# Antibody Fv variants against B0R6T4

The target is the protein with UniProt accession B0R6T4, or a domain of it: MARFGVDEAGKGPVLGSMFAAAVAGDPAAVPDGVADSKRLSADRRAELDDRVRASMRVGVAEVPVDRIDDPETDMNTLTVAAQADALGRVVADGMAGYVDAGDVNEQRFGRRVANRVAADVAVTAEHGADDEYDLVAAASIVAKVARDAHVDALAAAFDADIGSGYPSDSTTREFLAAYVREHGELPECARASWQTSRDALGAAEQSALDEF

The starting antibody Fv is: VH: EVQLVESGGGLVKPGGSLRLSCAASGLMFSYAVMSWVRQAPGKGLEWVGRIKSKYEIETTDYAAPVQGRFTISRDDSKNTLYLQMNSLKTEDTAVYYCTTEWREDSGYYFDSWGQGTLVTVSS VL: DVQMTQSPSSLSASVGDRVTITCRASQGISSALAWYQQRPGKAPNLLIWDASSLESGVPSRFSGSGSGTDFTLTISTLQPEDFATYYCQQANSFPLTFGQGTKVEIK

This is the structural model for those sequences.
Amino acid sequence: MARFGVDEAGKGPVLGSMFAAAVAGDPAAVPDGVADSKRLSADRRAELDDRVRASMRVGVAEVPVDRIDDPETDMNTLTVAAQADALGRVVADGMAGYVDAGDVNEQRFGRRVANRVAADVAVTAEHGADDEYDLVAAASIVAKVARDAHVDALAAAFDADIGSGYPSDSTTREFLAAYVREHGELPECARASWQTSRDALGAAEQSALDEF
Amino acid sequence: EVQLVESGGGLVKPGGSLRLSCAASGLMFSYAVMSWVRQAPGKGLEWVGRIKSKYEIETTDYAAPVQGRFTISRDDSKNTLYLQMNSLKTEDTAVYYCTTEWREDSGYYFDSWGQGTLVTVSS
Amino acid sequence: DVQMTQSPSSLSASVGDRVTITCRASQGISSALAWYQQRPGKAPNLLIWDASSLESGVPSRFSGSGSGTDFTLTISTLQPEDFATYYCQQANSFPLTFGQGTKVEIK
Repeated sequence: MARFGVDEAGKGPVLGSMFAAAVAGDPAAVPDGVADSKRLSADRRAELDDRVRASMRVGVAEVPVDRIDDPETDMNTLTVAAQADALGRVVADGMAGYVDAGDVNEQRFGRRVANRVAADVAVTAEHGADDEYDLVAAASIVAKVARDAHVDALAAAFDADIGSGYPSDSTTREFLAAYVREHGELPECARASWQTSRDALGAAEQSALDEF
Repeated sequence: EVQLVESGGGLVKPGGSLRLSCAASGLMFSYAVMSWVRQAPGKGLEWVGRIKSKYEIETTDYAAPVQGRFTISRDDSKNTLYLQMNSLKTEDTAVYYCTTEWREDSGYYFDSWGQGTLVTVSS
Repeated sequence: DVQMTQSPSSLSASVGDRVTITCRASQGISSALAWYQQRPGKAPNLLIWDASSLESGVPSRFSGSGSGTDFTLTISTLQPEDFATYYCQQANSFPLTFGQGTKVEIK
């Protein structure tokens, strides 16, 4: 009996894309060890991602910075759309499964996801679903690995340590501040609508004024 | 269950300031888009403004009559929404409701409401 | 801004009556319309969203219909707790705007 799980990674970072992942197949075929996804090393996540992709159907959707910065939308709506896009790549009519709820009301979130999927599917959304359902935990790993690879590619492109891309990461803040001071603008990978980006621009403008 | 409790209302003279608070419980506050809606005595409802979730950088929008005078903020560590009201006018006299704003594909709705707090602006 | 006009402004009715309230938008809003009930001295509560979708916990005697610019709230069999003021709200675009209200009073 085939089912699905859906999750996303990278909703909160100031740098780079958000990713959603959907995993479909027999729940009994989910690799051992996915349930502890929040405590896994990057290497262990990559190993489990390989195993999930080998035994199950996987869909991934990317939401790039320019869509995240679009004032005509919001992150909760983008999360719904990304989960539905990823899910639509792997499901068929009559399938049922769980998604990790990305909004206050679980039932409303699930309905929004289901409404955007062309196939006739039964979606159950729950907060913390990645802690309760192995298919959602597997989707969490796939999304996180896609996010990790994206951050690595950005670091290589900038030839710099950019940290995790999260506002709480001092390496990320230091990268952003240094880039803005040197170039007078945000790097293309920065979410301009985030307060962290606005603060970096403001601090650089004040430092420039103080030098004169 | 979702509970929203406003406080900070009172009597203030024109040109004065007040800060309203809304304590929230029974919801995942960090995901919530929060709004203020007001109702002048004996009158209808008027949307005042909103603040998006912390995952959306707490972006704010305001109705034209309050733009530049009111500031909405939030403290997710305390599950609390704030409305800072400056340069108050007599037409700002109203009961102020804290609400959760729910987004659907069809639009924006207010599904949870506090009991309201009265702000009176008079000489 | 989208202006919302309710009709009537007030009405008197008896328990058991069928009550109909209308709401007109100044421009098309598709199905983006909500209805709220406000009992005296209380906060509003959501009855209907997306023109016709009943909010959880709302009695089935309430129903909504319409699209575009013309919308209707119907209470099929008025109950004592239904004596209140009813507001429509366009949900399509900011600023979100409300009708002026319809007061349903006991006859």

The site combines target loops around Lys11, Asp74, Val104, His127 and Trp194 with helical segments, one of which presents Arg108, Arg111 and Arg112. Residues are numbered sequentially along each chain, not by an antibody scheme. All structures and binding outcomes here are computed predictions, not measurements. Each design is compared with the baseline, the best design up to that point.

## CDR-H1 and CDR-H2 at the target loops

The first design carries heavy-chain Ile57→Leu, where isoleucine rests against target Trp194. Predicted affinity decreases, and the starting Fv remains the baseline. The variant cannot be placed on the target reliably, so its contacts offer no explanation.

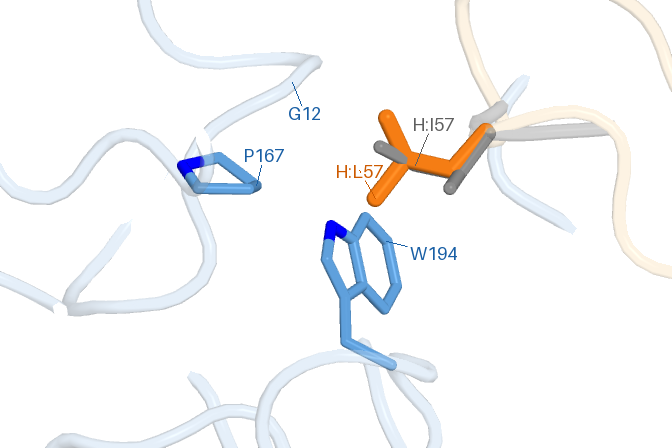
Heavy-chain Ile57→Leu near target Gly12, Pro167 and Trp194, with the old binder laid onto the new pose, the old side chain gray, the new one orange and target residues blue. Each close-up shows one of several predicted models, with close polar atoms joined by dashes; the text counts only contacts that most of the models share.

The next design pairs heavy-chain Val33→Trp with Glu56→Asp. Val33 has no consistent target contact, while Glu56 lies against target Met75 and hydrogen-bonds to its backbone. Together the edits increase predicted affinity, and both enter the baseline. Trp33 reaches target Asp74, and Asp56 keeps the Met75 contacts while also touching the like-charged Asp74. Target Arg108 loses its packing with heavy-chain Asp111 and its salt bridge with light-chain Glu55. The added indole surface may outweigh these costs, but neither edit can be credited separately.

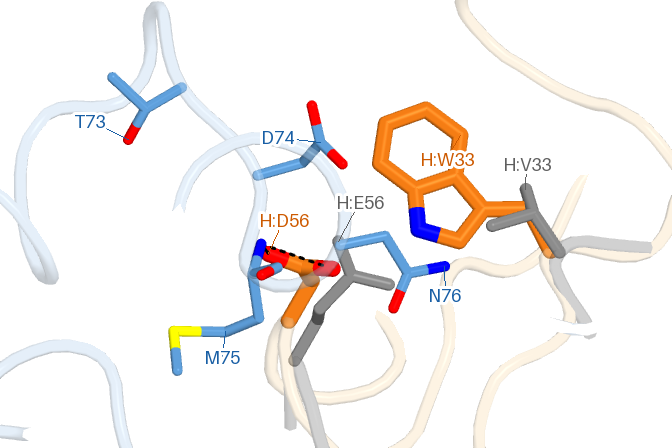
Heavy-chain Val33→Trp and Glu56→Asp beside target Thr73, Asp74, Met75 and Asn76.

## The base of CDR-H3 and target Arg108

Heavy-chain Asp111→Asn puts a neutral amide in place of a carboxylate that forms a salt bridge with target Arg108. Predicted affinity decreases sharply, and Asp111 stays. The modelled complex is too uncertain for its contacts to be read, although losing the charge pair without compensation is a plausible cause.

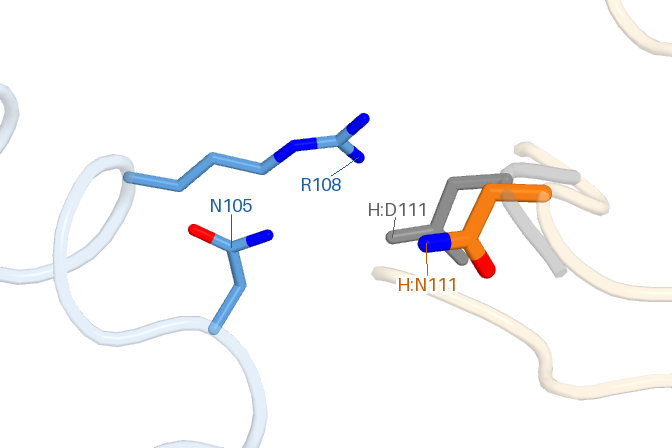
Heavy-chain Asp111→Asn near target Asn105 and Arg108.

Heavy-chain Asp111→Trp replaces the same salt-bridging residue with a large aromatic one. Predicted affinity is about the same, so the baseline stands. Trp111 lies against target Val104, Asn105 and Arg108, and heavy-chain Ala32 also meets Val104. This broader packing may make up for the missing salt bridge in a way that the smaller asparagine cannot.

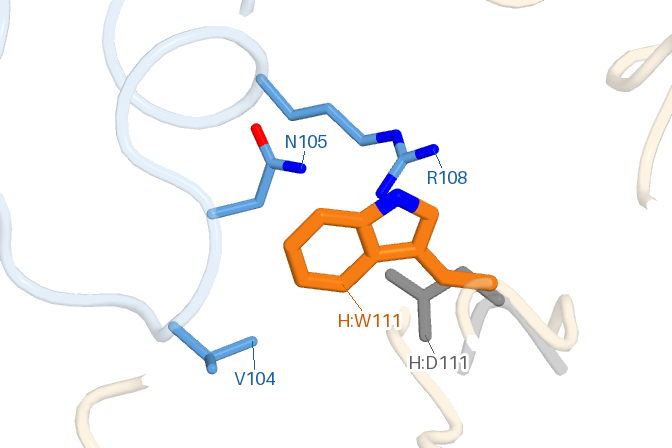
Heavy-chain Asp111→Trp with target Val104, Asn105 and Arg108.

## Contacts with target Lys11, His127 and Arg111

Heavy-chain Tyr55→Phe removes the hydroxyl from a residue that touches target Lys11, Gly12 and Met75. The result is a decrease in predicted affinity, and tyrosine is retained. Phe55 still meets Lys11 and Met75 but no longer reaches Gly12. The hydroxyl probably completes the fit against this loop, and new contacts from heavy-chain Tyr31 and Arg103 do not appear to compensate.

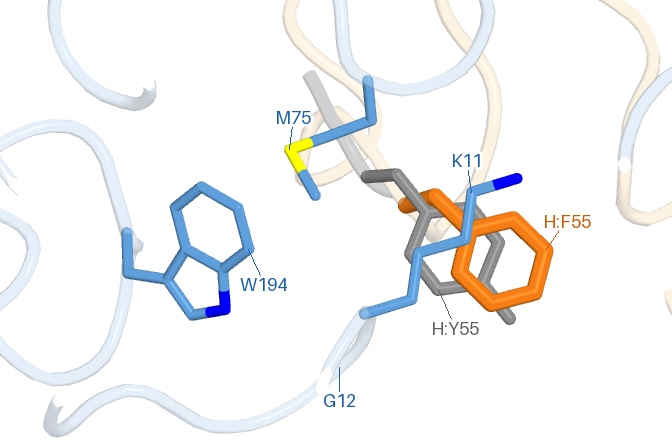
Heavy-chain Tyr55→Phe among target Lys11, Gly12, Met75 and Trp194.

Another design combines heavy-chain Met28→Arg with the light-chain framework edit Trp49→Tyr. The methionine contacts target His127, and the tryptophan contacts target Arg111. Predicted affinity increases, and both edits are carried forward. Arg28 stays against His127, while Tyr49 keeps the Arg111 contact and adds a hydrogen bond to it. Light-chain Ser56 also gains a hydrogen bond to target Gln107. These polar contacts could explain the increase, but neither edit is tested alone.

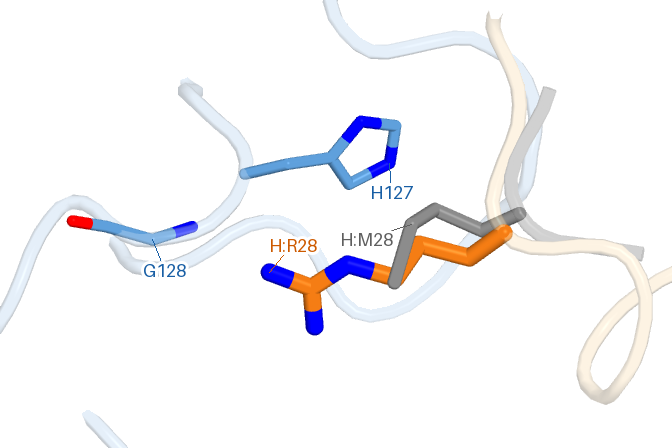
Heavy-chain Met28→Arg beside target His127 and Gly128.

## The Trp194 loop and the arginine-rich helix

Heavy-chain Ile57→Asn introduces a polar side chain where isoleucine now touches target Ser193 and Trp194. There is little change in predicted affinity, and the baseline keeps Ile57. Asn57 hydrogen-bonds to the Ser193 backbone, while heavy-chain Tyr55 picks up contact with Trp194. The new interactions seem roughly to balance the lost packing.

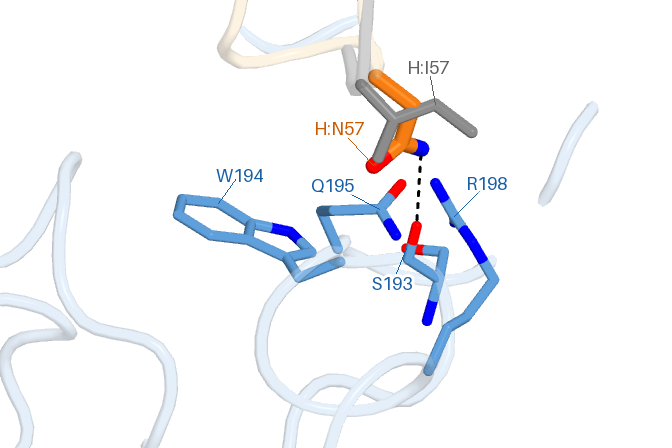
Heavy-chain Ile57→Asn near target Ser193, Trp194, Gln195 and Arg198.

Heavy-chain Trp102→Glu substitutes an acid for an indole that lies against target Arg108. A large decrease in predicted affinity follows, and Trp102 stays. Glu102 still touches Arg108 and forms a salt bridge with it, but also sits close to target Asp103. Repulsion between the acids and the loss of aromatic surface probably cost more than the salt bridge returns.

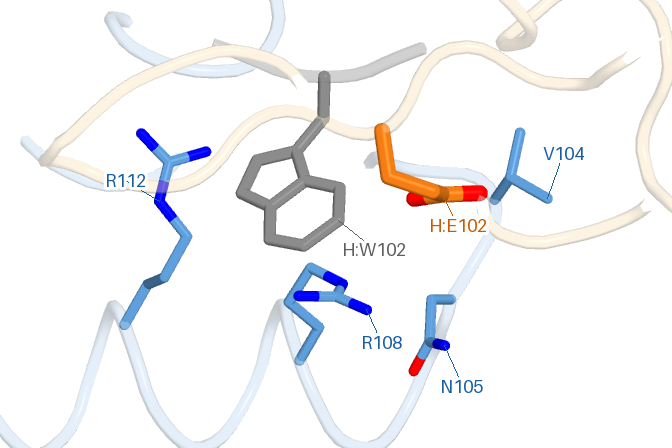
Heavy-chain Trp102→Glu with target Val104, Asn105, Arg108 and Arg112.

Heavy-chain Ile57→Gly removes the side chain that contacts target Ser193 and Trp194. Predicted affinity increases, making this design the baseline. The Gly57 backbone forms a hydrogen bond with target Arg198. Glycine's small size and flexibility may let the loop make this approach. Taken with the leucine and asparagine designs, the result suggests that hydrophobic bulk is dispensable here.

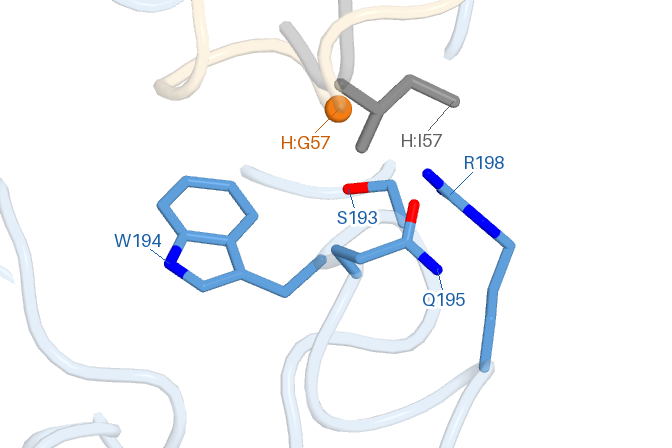
Heavy-chain Ile57→Gly near target Ser193, Trp194, Gln195 and Arg198.

## CDR-H3 along the Val104 loop and adjoining helix

Heavy-chain Ser112→Arg places a long, positive side chain at a position with no stable target contact. Predicted affinity decreases markedly, and the edit is dropped. The arginine finds no lasting partner either. Contacts shift elsewhere, with heavy-chain Leu27 leaving target Val104 and heavy-chain Tyr31 losing its backbone hydrogen bond to target Asn76. Added positive charge may suit this arginine-rich site poorly, but no direct contact explains the result.

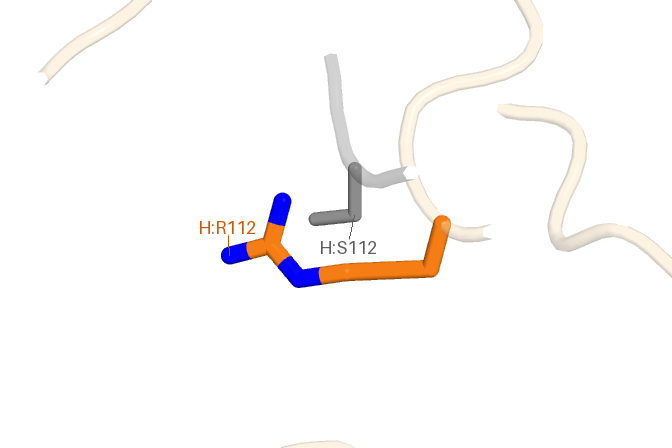
Heavy-chain Ser112→Arg, with no target residue close enough to be drawn.

Heavy-chain Glu104→Leu puts a hydrophobic residue in place of one that forms salt bridges with target Arg111 and Arg112. The edit greatly decreases predicted affinity and is not kept. Leu104 still touches target Arg112 but cannot pair with either charge, which suggests that the carboxylate matters more than the packing.

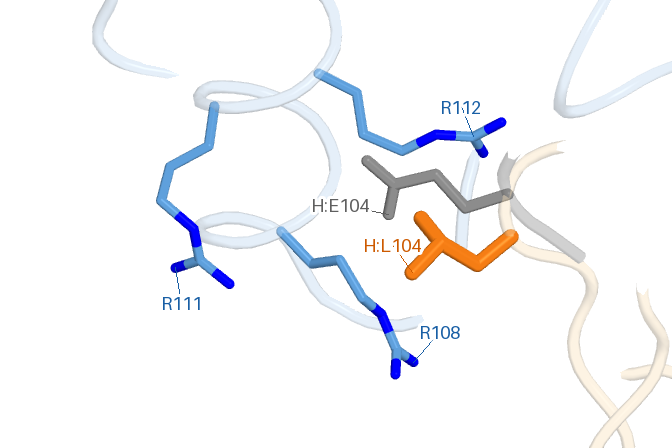
Heavy-chain Glu104→Leu facing target Arg108, Arg111 and Arg112.

Heavy-chain Ser112→Thr adds a methyl group to the serine, which does not consistently engage the target. Predicted affinity is essentially unchanged, and the baseline holds. Heavy-chain Asp111 gains a hydrogen bond to target Asn105, but the threonine itself makes no regular contact, probably because it is too short.

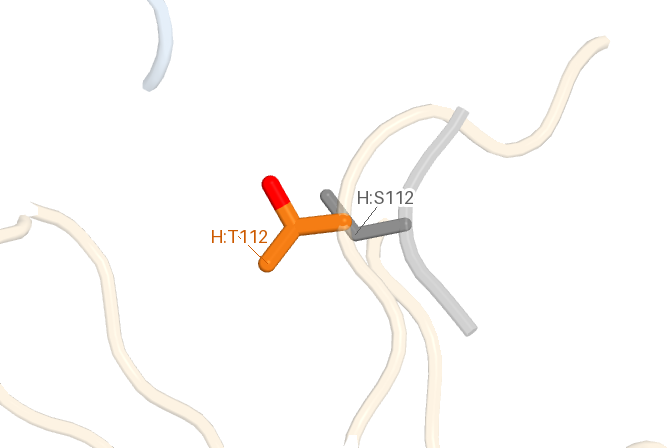
Heavy-chain Ser112→Thr, with no target residue within drawing range.

Heavy-chain Ser112→Tyr exchanges the same unengaged serine for a phenolic side chain. Predicted affinity increases, and the edit joins the baseline. Tyr112 rests against target Val104 and hydrogen-bonds to Asn105. It appears to span a gap that serine and threonine cannot, without bringing arginine's charge.

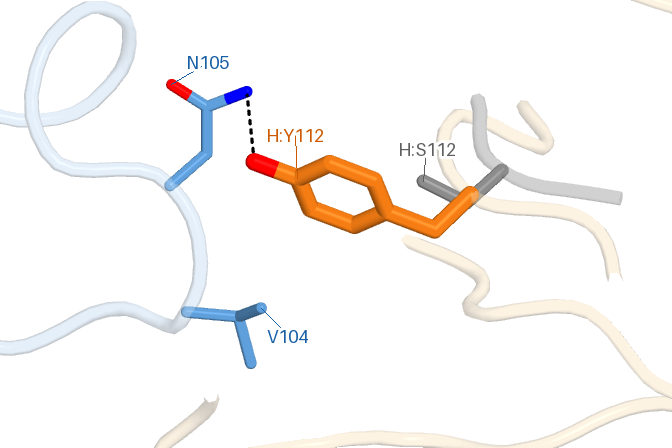
Heavy-chain Ser112→Tyr beside target Val104 and Asn105.

Heavy-chain Glu104→Lys reverses the charge of the residue paired with target Arg111 and Arg112. Predicted affinity decreases steeply, so glutamate is retained. Lys104 holds no persistent contact with the target. As with leucine, the lost salt bridges are the likely cause, here perhaps joined by repulsion from the arginines.

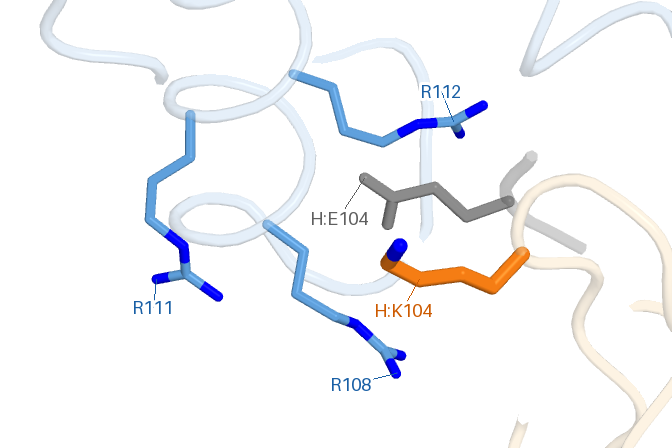
Heavy-chain Glu104→Lys near target Arg108, Arg111 and Arg112.

## The whole interface

The best design carries heavy-chain Met28→Arg, Val33→Trp, Glu56→Asp, Ile57→Gly and Ser112→Tyr, together with light-chain Trp49→Tyr. Its predicted affinity is far higher than that of the starting Fv, and its interface is modelled with confidence.

Its sequence is: VH: EVQLVESGGGLVKPGGSLRLSCAASGLRFSYAWMSWVRQAPGKGLEWVGRIKSKYDGETTDYAAPVQGRFTISRDDSKNTLYLQMNSLKTEDTAVYYCTTEWREDSGYYFDYWGQGTLVTVSS VL: DVQMTQSPSSLSASVGDRVTITCRASQGISSALAWYQQRPGKAPNLLIYDASSLESGVPSRFSGSGSGTDFTLTISTLQPEDFATYYCQQANSFPLTFGQGTKVEIK

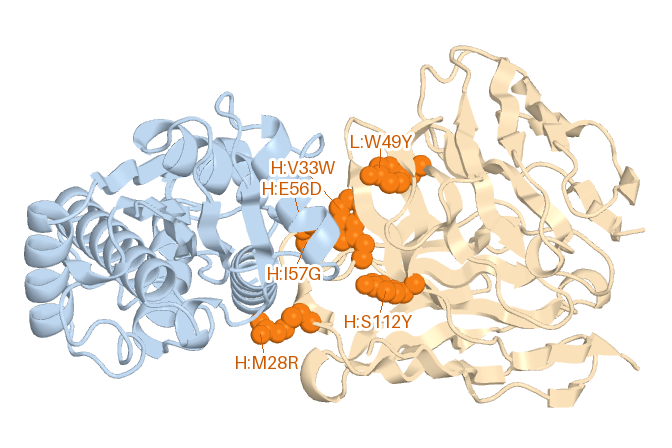
The whole final complex, with the target pale blue, the binder pale orange and the side chains that differ from the start as orange spheres.

At the target's arginine-rich helix, the predictions favor a mix of acidic and aromatic side chains. Heavy-chain Glu104 pairs with target Arg111 and Arg112, while heavy-chain Trp102 and Asp111 engage target Arg108. Tryptophan is a roughly equal alternative to that aspartate.

At the surrounding loops, they favor side chains that offer both a ring and a hydroxyl: heavy-chain Tyr55 at target Lys11 and Gly12, and heavy-chain Tyr112 at target Val104 and Asn105. Glycine is preferred at heavy-chain position 57, where its backbone meets target Arg198. Heavy-chain Trp33 with Asp56, and heavy-chain Arg28 with light-chain Tyr49, are supported only as pairs.

On the heavy chain, the predictions argue against leucine or lysine at 104, asparagine at 111, arginine at 112, leucine at 57 and phenylalanine at 55. They also disfavor glutamate at 102, where a new salt bridge comes at the expense of aromatic packing and brings two acids close together.